Side-chain preferences of a minibinder against a rhodanese-like protein

The target is a rhodanese-like domain-containing protein from Moraxellaceae, or possibly one domain of it. Its site consists mostly of loops, with some helical residues, and combines nonpolar side chains with several acidic ones.

Target sequence: MRSSAVIKQLAITDFPAVQQDKPELHVWDVRDSKSFAEGHIVGAVNRPIEHLDASTLAGIPQGEPVYVLCGGGTKAGRAVTILEALDPTRDYVELKGGTRGAKAAGWPIVSEA

Starting minibinder, 67 residues: PDYPAQLFELARRGQVETAVFWAELLYRFFRRRPRRREREEAERALAELGPAIERLERMLAEVRRRQ

Predicted complex (target, then binder):
């Protein structure tokens, strides 16, 4: 008998439906701080891929998934690989399409001026 | 950016639940801005978002009555 599969990748346009009933959002934007400041999805926290380590995960309760995005290329997938090596007991979900996909869908983007 | 216009465009496309989701998250985002120089932008955004959220929620209630 097969267990329910853990979601590993999700199109970014499906993210709102997945999160509507959840009290906490752990959405990490793994781009550099300049790219993040120029425009990011509201609710995302900047965790540049070069700075990911075990301490980054310490603030995330066990059993709560971490959603990972970038601009829409391969960086988010590479970040998930790093995170899995750091703590394989957690669930990581790559948001495919990233910030560019969100912009193309017409979603609000905020910037840090 | 004109956040209400973006949210109403989502609603016009039939994505009312998505529009409400982002509207509430935008409201929370601007309510929490801590830095002084960002306060005027946040106050303006909140003033615009409040009425937009009320309207979007009425639209969502209408959509749900049809379901």
């Amino acid at each position: 008998m097969r267990s329910s599969a853990v979601i590993k990748q999700l199109a970014i346009t499906d993210f709102p439906a997945v999160q509507q009933d959840k009290p906490e959002l752990h959405v990490w934007d793994v781009r550099d701080s300049k790219s993040f400041a120029e425009g990011h999805i509201v609710g995302a926290v900047n965790r540049p891929i070069e700075h990911l380590d075990a301490s980054t995960l310490a603030g995330i309760p066990q059993g709560e998934p971490v959603y990972v995005l970038c601009g829409g290329g391969t960086k988010a997938g590479r970040a998930v690989t790093i995170l899995e090596a750091l703590d394989p007991t957690r669930d990581y979900v790559e948001l495919k399409g990233g910030t560019r996909g969100a912009k193309a869908a017409g979603w609000p983007i905020v910037s840090e001026a | 950016p004109d956040y209400p216009a973006q949210l109403f465009e989502l609603a016009r496309r039939g994505q009312v639940e998505t529009a409400v989701f982002w509207a509430e998250l935008l409201y929370r985002f601007f309510r929490r801005r801590p830095r002084r120089r960002e306060r005027e932008e946040a106050e303006r955004a909140l003033a615009e978002l409040g009425p937009a959220i009320e309207r979007l929620e009425r639209m969502l209630a209408e959509v749900r009555r049809r379901q």

All structures and binding effects described here are computed estimates that have yet to be confirmed by experiment.

At the outset, binder Trp22, on the second helix, lies against target Pro16, Ile41, Val42, Trp107 and Pro108. The same helix supplies Phe21, Leu25, Leu26 and Phe29, while the first contributes Tyr3, Leu10 and Arg13. Each step edits the binder and is compared with the working design, the best so far, which stays in place unless a step improves on it.

The first step changes glutamine 6 to isoleucine, threonine 18 to leucine and leucine 25 to isoleucine. Predicted binding is greatly reduced. Binder Leu25 had rested on the target's Leu25 and Val42, while the other two only grazed the site. The variant cannot be placed reliably, so the cause is unclear, but extra hydrophobicity alone does not appear to suffice.

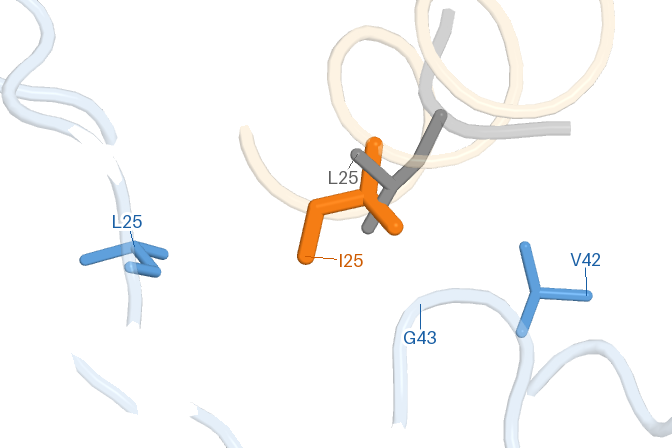
Leucine 25 to isoleucine near target Leu25 and Val42, with the old side chain gray, the new one orange and target residues blue. These views use one predicted model apiece and draw its polar contacts as dashes; a bond that most other predictions lack is treated as absent in the text.

Next come glutamate 17 to glutamine, phenylalanine 21 to histidine and phenylalanine 29 to valine, which together are predicted to be strongly deleterious. No dependable complex emerges. Binder Phe21 had covered target Pro16 and Gln19, and Phe29 target Val42 and Val110, so smaller replacements plausibly give up useful nonpolar surface.

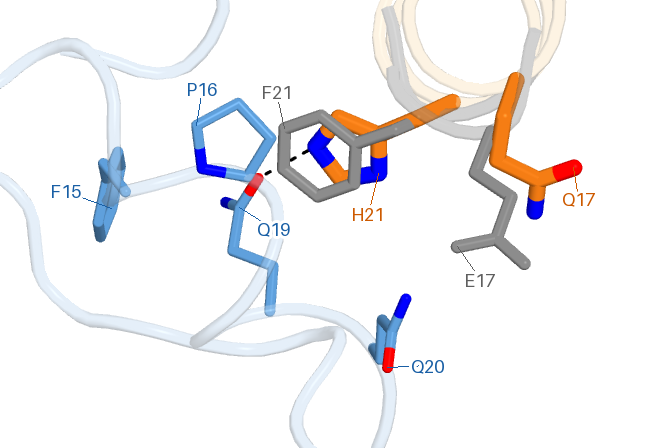
Phenylalanine 21 to histidine and glutamate 17 to glutamine, with target Phe15, Pro16, Gln19 and Gln20.

With leucine 10 to alanine and tryptophan 22 to histidine, predicted binding is sharply reduced. Both original residues lay against target Trp107, with Trp22 at the center of the interface. The new arrangement is uncertain, but a methyl group and a small polar ring probably cannot fill the same space.

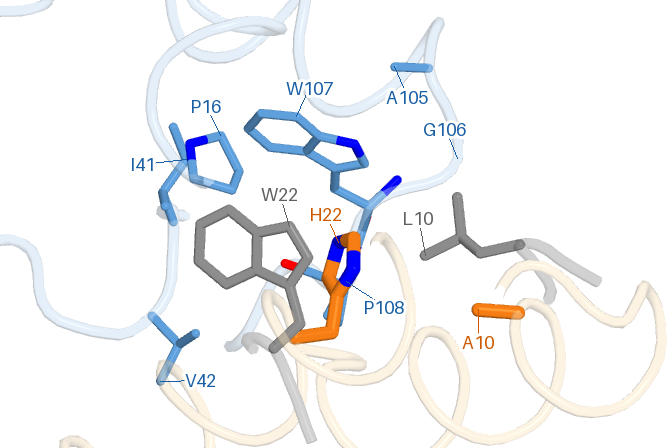
Tryptophan 22 to histidine and leucine 10 to alanine, superimposed on the earlier pose beside target Pro16, Val42, Trp107 and Pro108.

Pairing phenylalanine 21 to leucine with leucine 25 to tyrosine is predicted to be deleterious. The pair removes a ring from target Pro16 and introduces one by target Leu25 and Val42. Lost packing or crowding could be responsible, although no trustworthy pose distinguishes them.

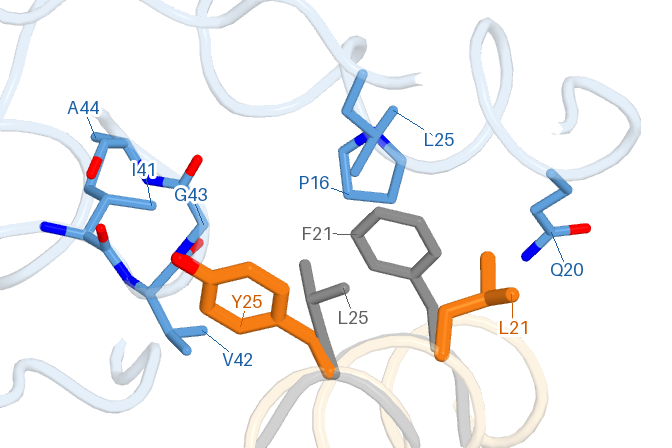
Leucine 25 to tyrosine and phenylalanine 21 to leucine, overlaid on the earlier pose near target Pro16, Leu25 and Val42.

The following step tries glutamine 6 to aspartate and phenylalanine 21 to tyrosine. Predicted binding is much reduced, and the binder's position is unresolved. Binder Gln6 had skirted the target loop from Gly106 to Ile109. A charge there, or a hydroxyl near target Pro16, might shed water without finding a partner.

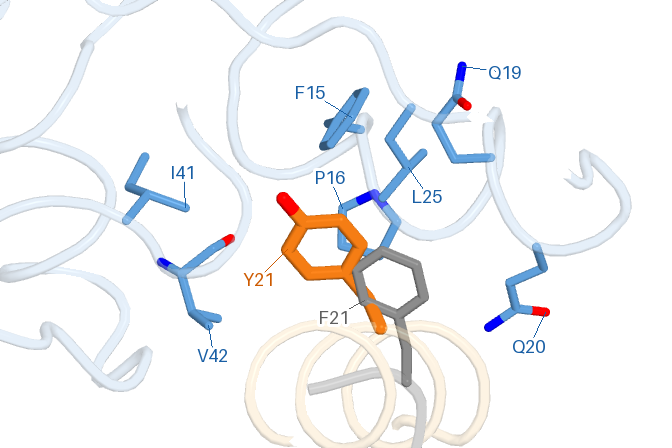
Phenylalanine 21 to tyrosine, placed on the earlier pose with target Phe15, Pro16, Gln19 and Leu25.

Changing phenylalanine 29 to glutamine, arginine 37 to lysine and glutamate 38 to lysine is predicted to be deleterious. Binder Glu38, in a loop, sat near the like-charged target Glu112, so reversing it should relieve repulsion. Losing the ring over target Val42 and Val110 may outweigh that, though the modelled complex is too uncertain to tell.

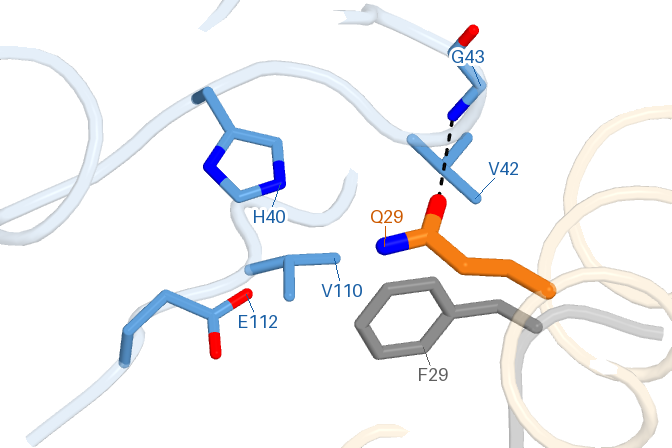
Phenylalanine 29 to glutamine beside target Val42, Val110 and Glu112.

The combination of leucine 25 to glutamine and phenylalanine 29 to tyrosine is predicted to be beneficial. Binder Tyr29 keeps the packing on target Val42 and Val110 and adds a hydrogen bond to Glu112, apparently suiting a spot where nonpolar surface meets an acid. Binder Gln25 retains target Val42 but leaves target Leu25. Their contributions cannot be separated, and both enter the working design.

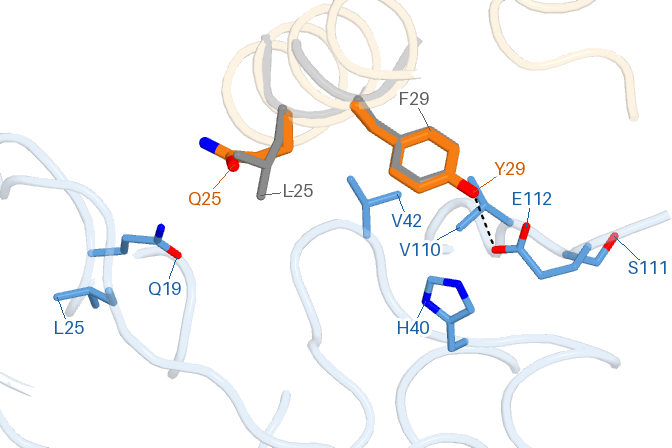
Phenylalanine 29 to tyrosine and leucine 25 to glutamine, with target Leu25, Val42, Val110 and Glu112.

After threonine 18 to isoleucine, glutamate 38 to tyrosine and alanine 45 to glutamate, predicted binding is improved. Binder Thr18 had by now settled against target Trp107, and the more hydrophobic Ile18 engages Pro16 as well. Binder Tyr38 only brushes target Glu112 but removes the like-charge pairing. Either change could help, while Glu45, on the third helix, has no lasting target contact. All three are carried forward.

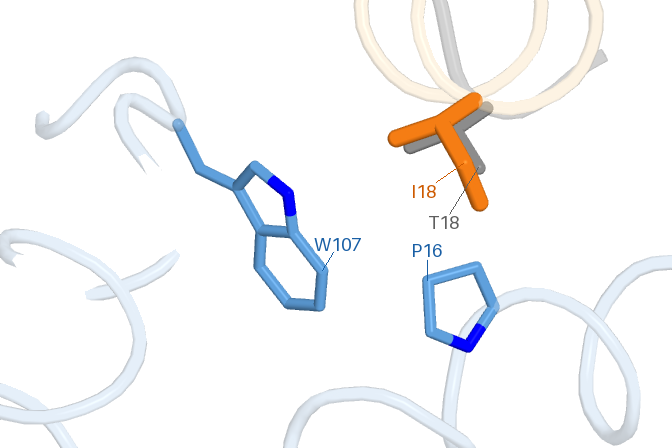
Threonine 18 to isoleucine beside target Pro16 and Trp107.

Glutamine 6 to tryptophan, glutamate 17 to glutamine and isoleucine 18 to leucine are together predicted to be highly deleterious. No reliable pose is found. A bulky ring may crowd the target loop around Trp107, or leucine, which branches farther from the backbone, may fit poorly against target Pro16 and Trp107.

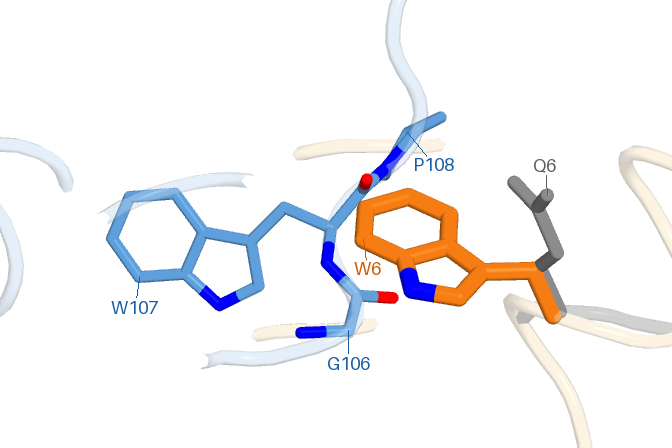
Glutamine 6 to tryptophan, superimposed on the earlier pose near target Gly106, Trp107 and Pro108.

The next step makes phenylalanine 21 to methionine, arginine 28 to alanine and arginine 33 to leucine. Predicted binding is reduced. Binder Met21 still meets target Pro16 and Gln19, but the arginines' faint contacts with target Glu24, Ser111 and Glu112 disappear. Binder Ile18 also loses target Trp107, and binder Arg32 its salt bridge to Glu24, suggesting effects beyond the edited positions.

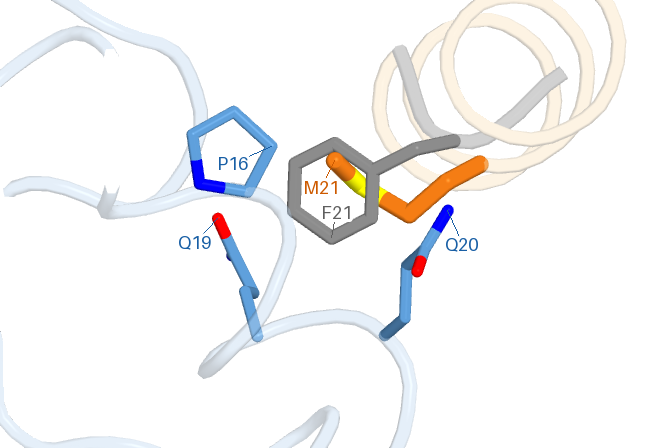
Phenylalanine 21 to methionine, with target Pro16, Gln19 and Gln20.

When glutamine 6 to lysine, leucine 26 to glutamate and tyrosine 38 to asparagine are combined, predicted binding is greatly reduced. Binder Leu26 had nestled against target Val42 and Pro108, where burying a carboxylate would be costly. That explanation remains an inference, since the variant has no credible placement.

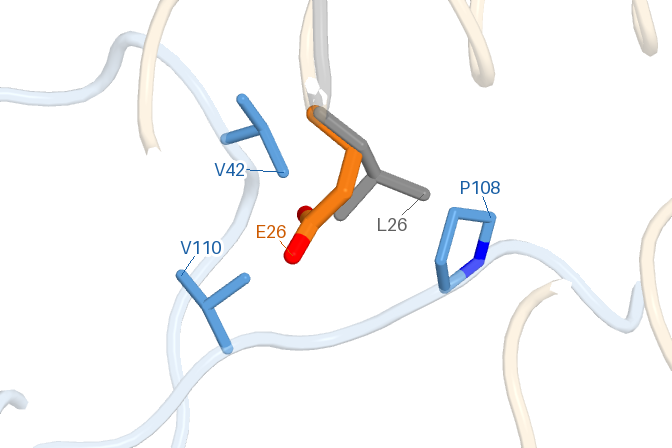
Leucine 26 to glutamate, overlaid on the earlier pose beside target Val42, Pro108 and Val110.

Proline 4 to valine, isoleucine 18 to valine and glutamate 24 to arginine are jointly predicted to be beneficial. Binder Val18 preserves the packing on target Pro16 and Trp107, Arg24 brings a positive charge just within reach of target Asp21, and Val4 stays off the target. Elsewhere, binder Tyr3 gains contact with target Val110, and binder Phe21 and Gln25 with target Leu25, suggesting a closer overall fit. The working design takes all three edits.

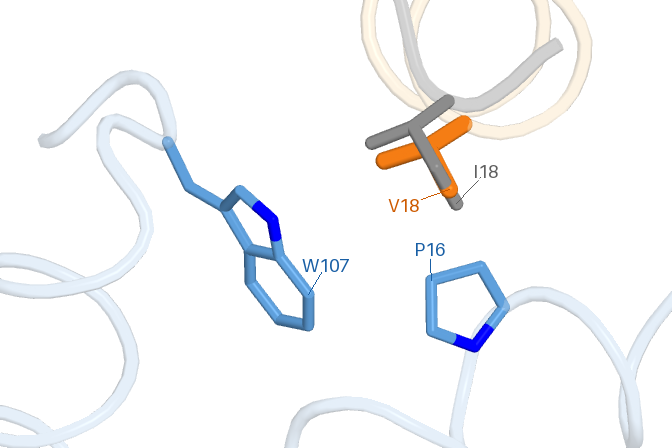
Isoleucine 18 to valine, with target Pro16 and Trp107.

With glutamine 25 to arginine, leucine 26 to phenylalanine and arginine 33 to leucine, predicted binding is severely reduced. Binder Gln25 and Leu26 both abutted target Val42, and enlarging them together may overfill that space. The resulting pose is too doubtful to confirm this.

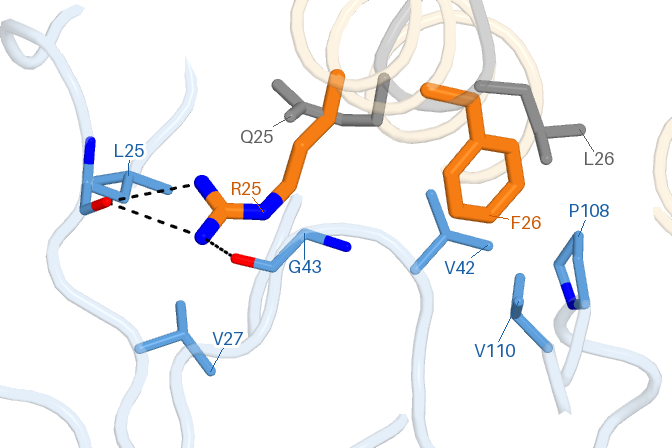
Glutamine 25 to arginine and leucine 26 to phenylalanine near target Leu25, Val42 and Pro108.

A step combining tyrosine 3 to arginine, arginine 33 to lysine and tyrosine 38 to histidine is predicted to be deleterious. Like Tyr3, binder Arg3 lies on target Pro108 and hydrogen-bonds to the Ile109 backbone, but it misses Val110. Binder Lys33 leaves the target and His38 remains peripheral. Although binder Leu7 picks up target Pro108, Phe21 and Gln25 lose target Leu25, so poorer packing may explain the result.

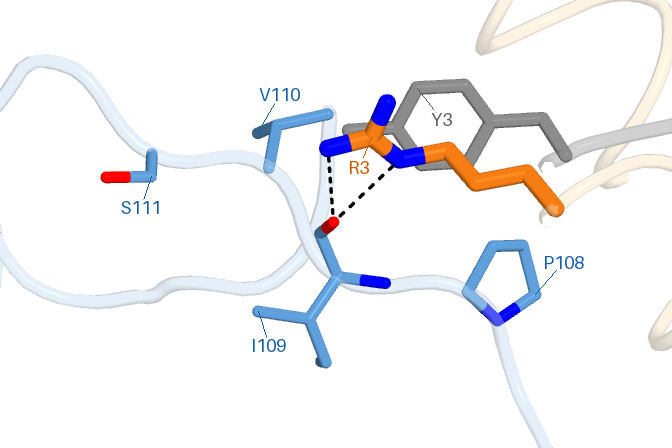
Tyrosine 3 to arginine beside target Pro108, Ile109 and Val110.

For phenylalanine 21 to tryptophan, arginine 24 to tyrosine and arginine 33 to glutamine, predicted binding is much reduced. Binder Phe21 had reached target Phe15, Pro16, Gln19 and Leu25, whereas Trp21 keeps only Gln19, and the other new residues make no persistent contact. Binder Val18, Trp22 and Gln25 also shed contacts, as though the larger ring were prying the helix away.

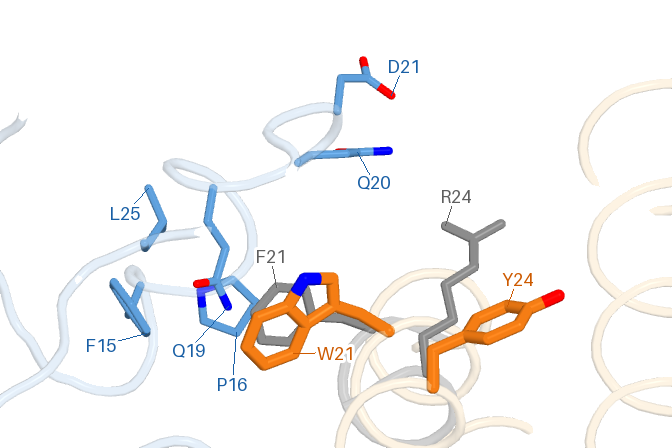
Phenylalanine 21 to tryptophan and arginine 24 to tyrosine, with target Phe15, Pro16, Gln19, Asp21 and Leu25.

Proline 1 to glutamine, tyrosine 3 to phenylalanine and arginine 24 to glutamate come next, and predicted binding is reduced. Binder Phe3 still covers target Pro108 and Val110 but has no hydroxyl for the Ile109 backbone. Binder Gln1 merely skims that loop, Glu24 withdraws from target Asp21, and packing on target Leu25 is lost. Both the missing hydrogen bond and the charge reversal could contribute.

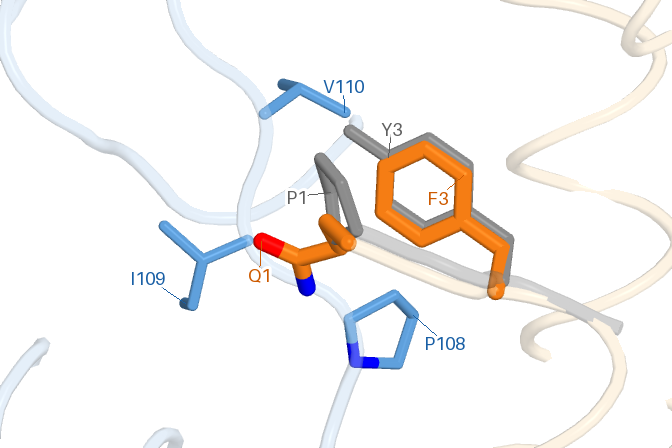
Tyrosine 3 to phenylalanine and proline 1 to glutamine near target Pro108, Ile109 and Val110.

Making valine 18 to alanine alongside tyrosine 29 to phenylalanine is predicted to be strongly deleterious. Binder Ala18 keeps target Pro16 but no longer reaches Trp107, and Phe29 loses both target Val42 and the Glu112 hydrogen bond. Binder Arg33 forms a salt bridge to target Glu112 and a hydrogen bond to the Ser111 backbone, apparently without compensating.

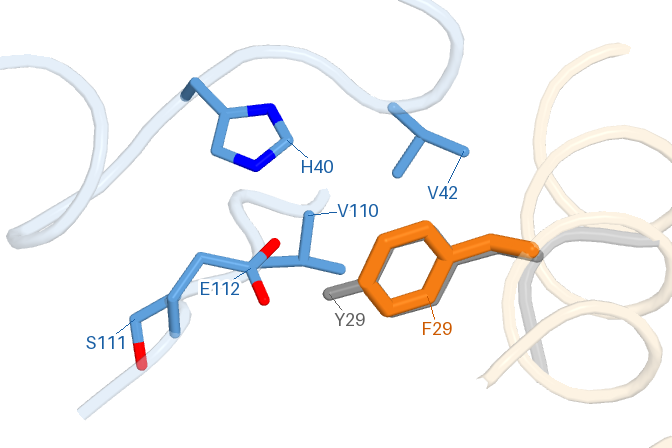
Tyrosine 29 to phenylalanine, with target Val42, Val110, Ser111 and Glu112.

With tyrosine 3 to threonine and tyrosine 29 to phenylalanine, predicted binding is reduced. Binder Thr3 scarcely reaches target Pro108, while Phe29 holds target Val42 and Val110 without bonding to Glu112. Binder Gln25 also leaves target Val42. New salt bridges from binder Arg24 to target Asp21 and binder Arg33 to target Glu112 seem unable to replace these interactions.

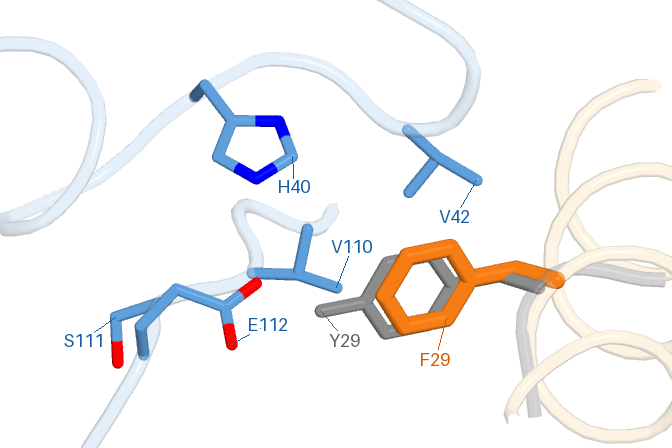
Tyrosine 29 to phenylalanine beside target His40, Val42, Val110 and Glu112.

Tyrosine 3 to histidine, together with arginine 32 to glutamate, is predicted to be deleterious. Binder His3 makes only glancing contact with target Pro108 to Val110 and lacks the backbone hydrogen bond. Binder Glu32 gives up the salt bridge to target Glu24, whose charge it now shares. Either loss could account for the outcome.

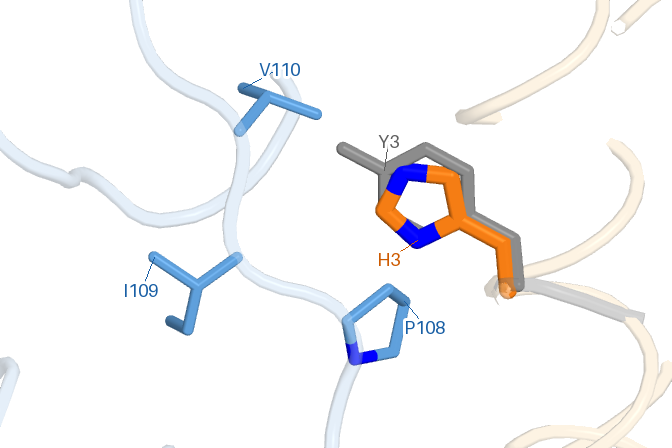
Tyrosine 3 to histidine near target Pro108, Ile109 and Val110.

The best design overall is the working design established when Val18 was introduced. It differs from the start at Val4, Val18, Arg24, Gln25, Tyr29, Tyr38 and Glu45. Its predicted binding is greatly improved, and its interface is modelled with confidence.

Final sequence: PDYVAQLFELARRGQVEVAVFWARQLYRYFRRRPRRRYREEAERELAELGPAIERLERMLAEVRRRQ

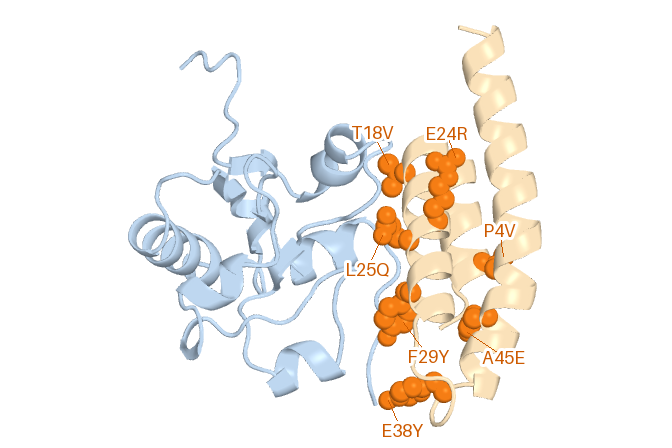
The final complex, with the target pale blue, the binder pale orange and side chains that differ from the start as orange spheres.

Because edits always came in groups, preferences at single positions remain inferences. The predictions favor a hydrophobic center with binder Trp22 against target Pro16, Ile41, Val42, Trp107 and Pro108, supported by Leu10 on target Trp107 and Leu26 on target Val42 and Pro108. Binder position 18 suits valine or isoleucine, position 21 phenylalanine, and position 25 a moderately sized residue such as glutamine. Toward the edge, they favor tyrosines that both pack and hydrogen-bond: binder Tyr3 to the target Ile109 backbone and Tyr29 to target Glu112. Binder Arg32, and more tentatively Arg24, complement target Glu24 and Asp21. The predictions argue against shrinking the central side chains, adding bulk at binder positions 21, 25 or 26, placing acids against nonpolar or acidic target residues, and trading packing for peripheral salt bridges. Every variant replacing binder Gln6 also fares poorly, although its light contacts do not explain why.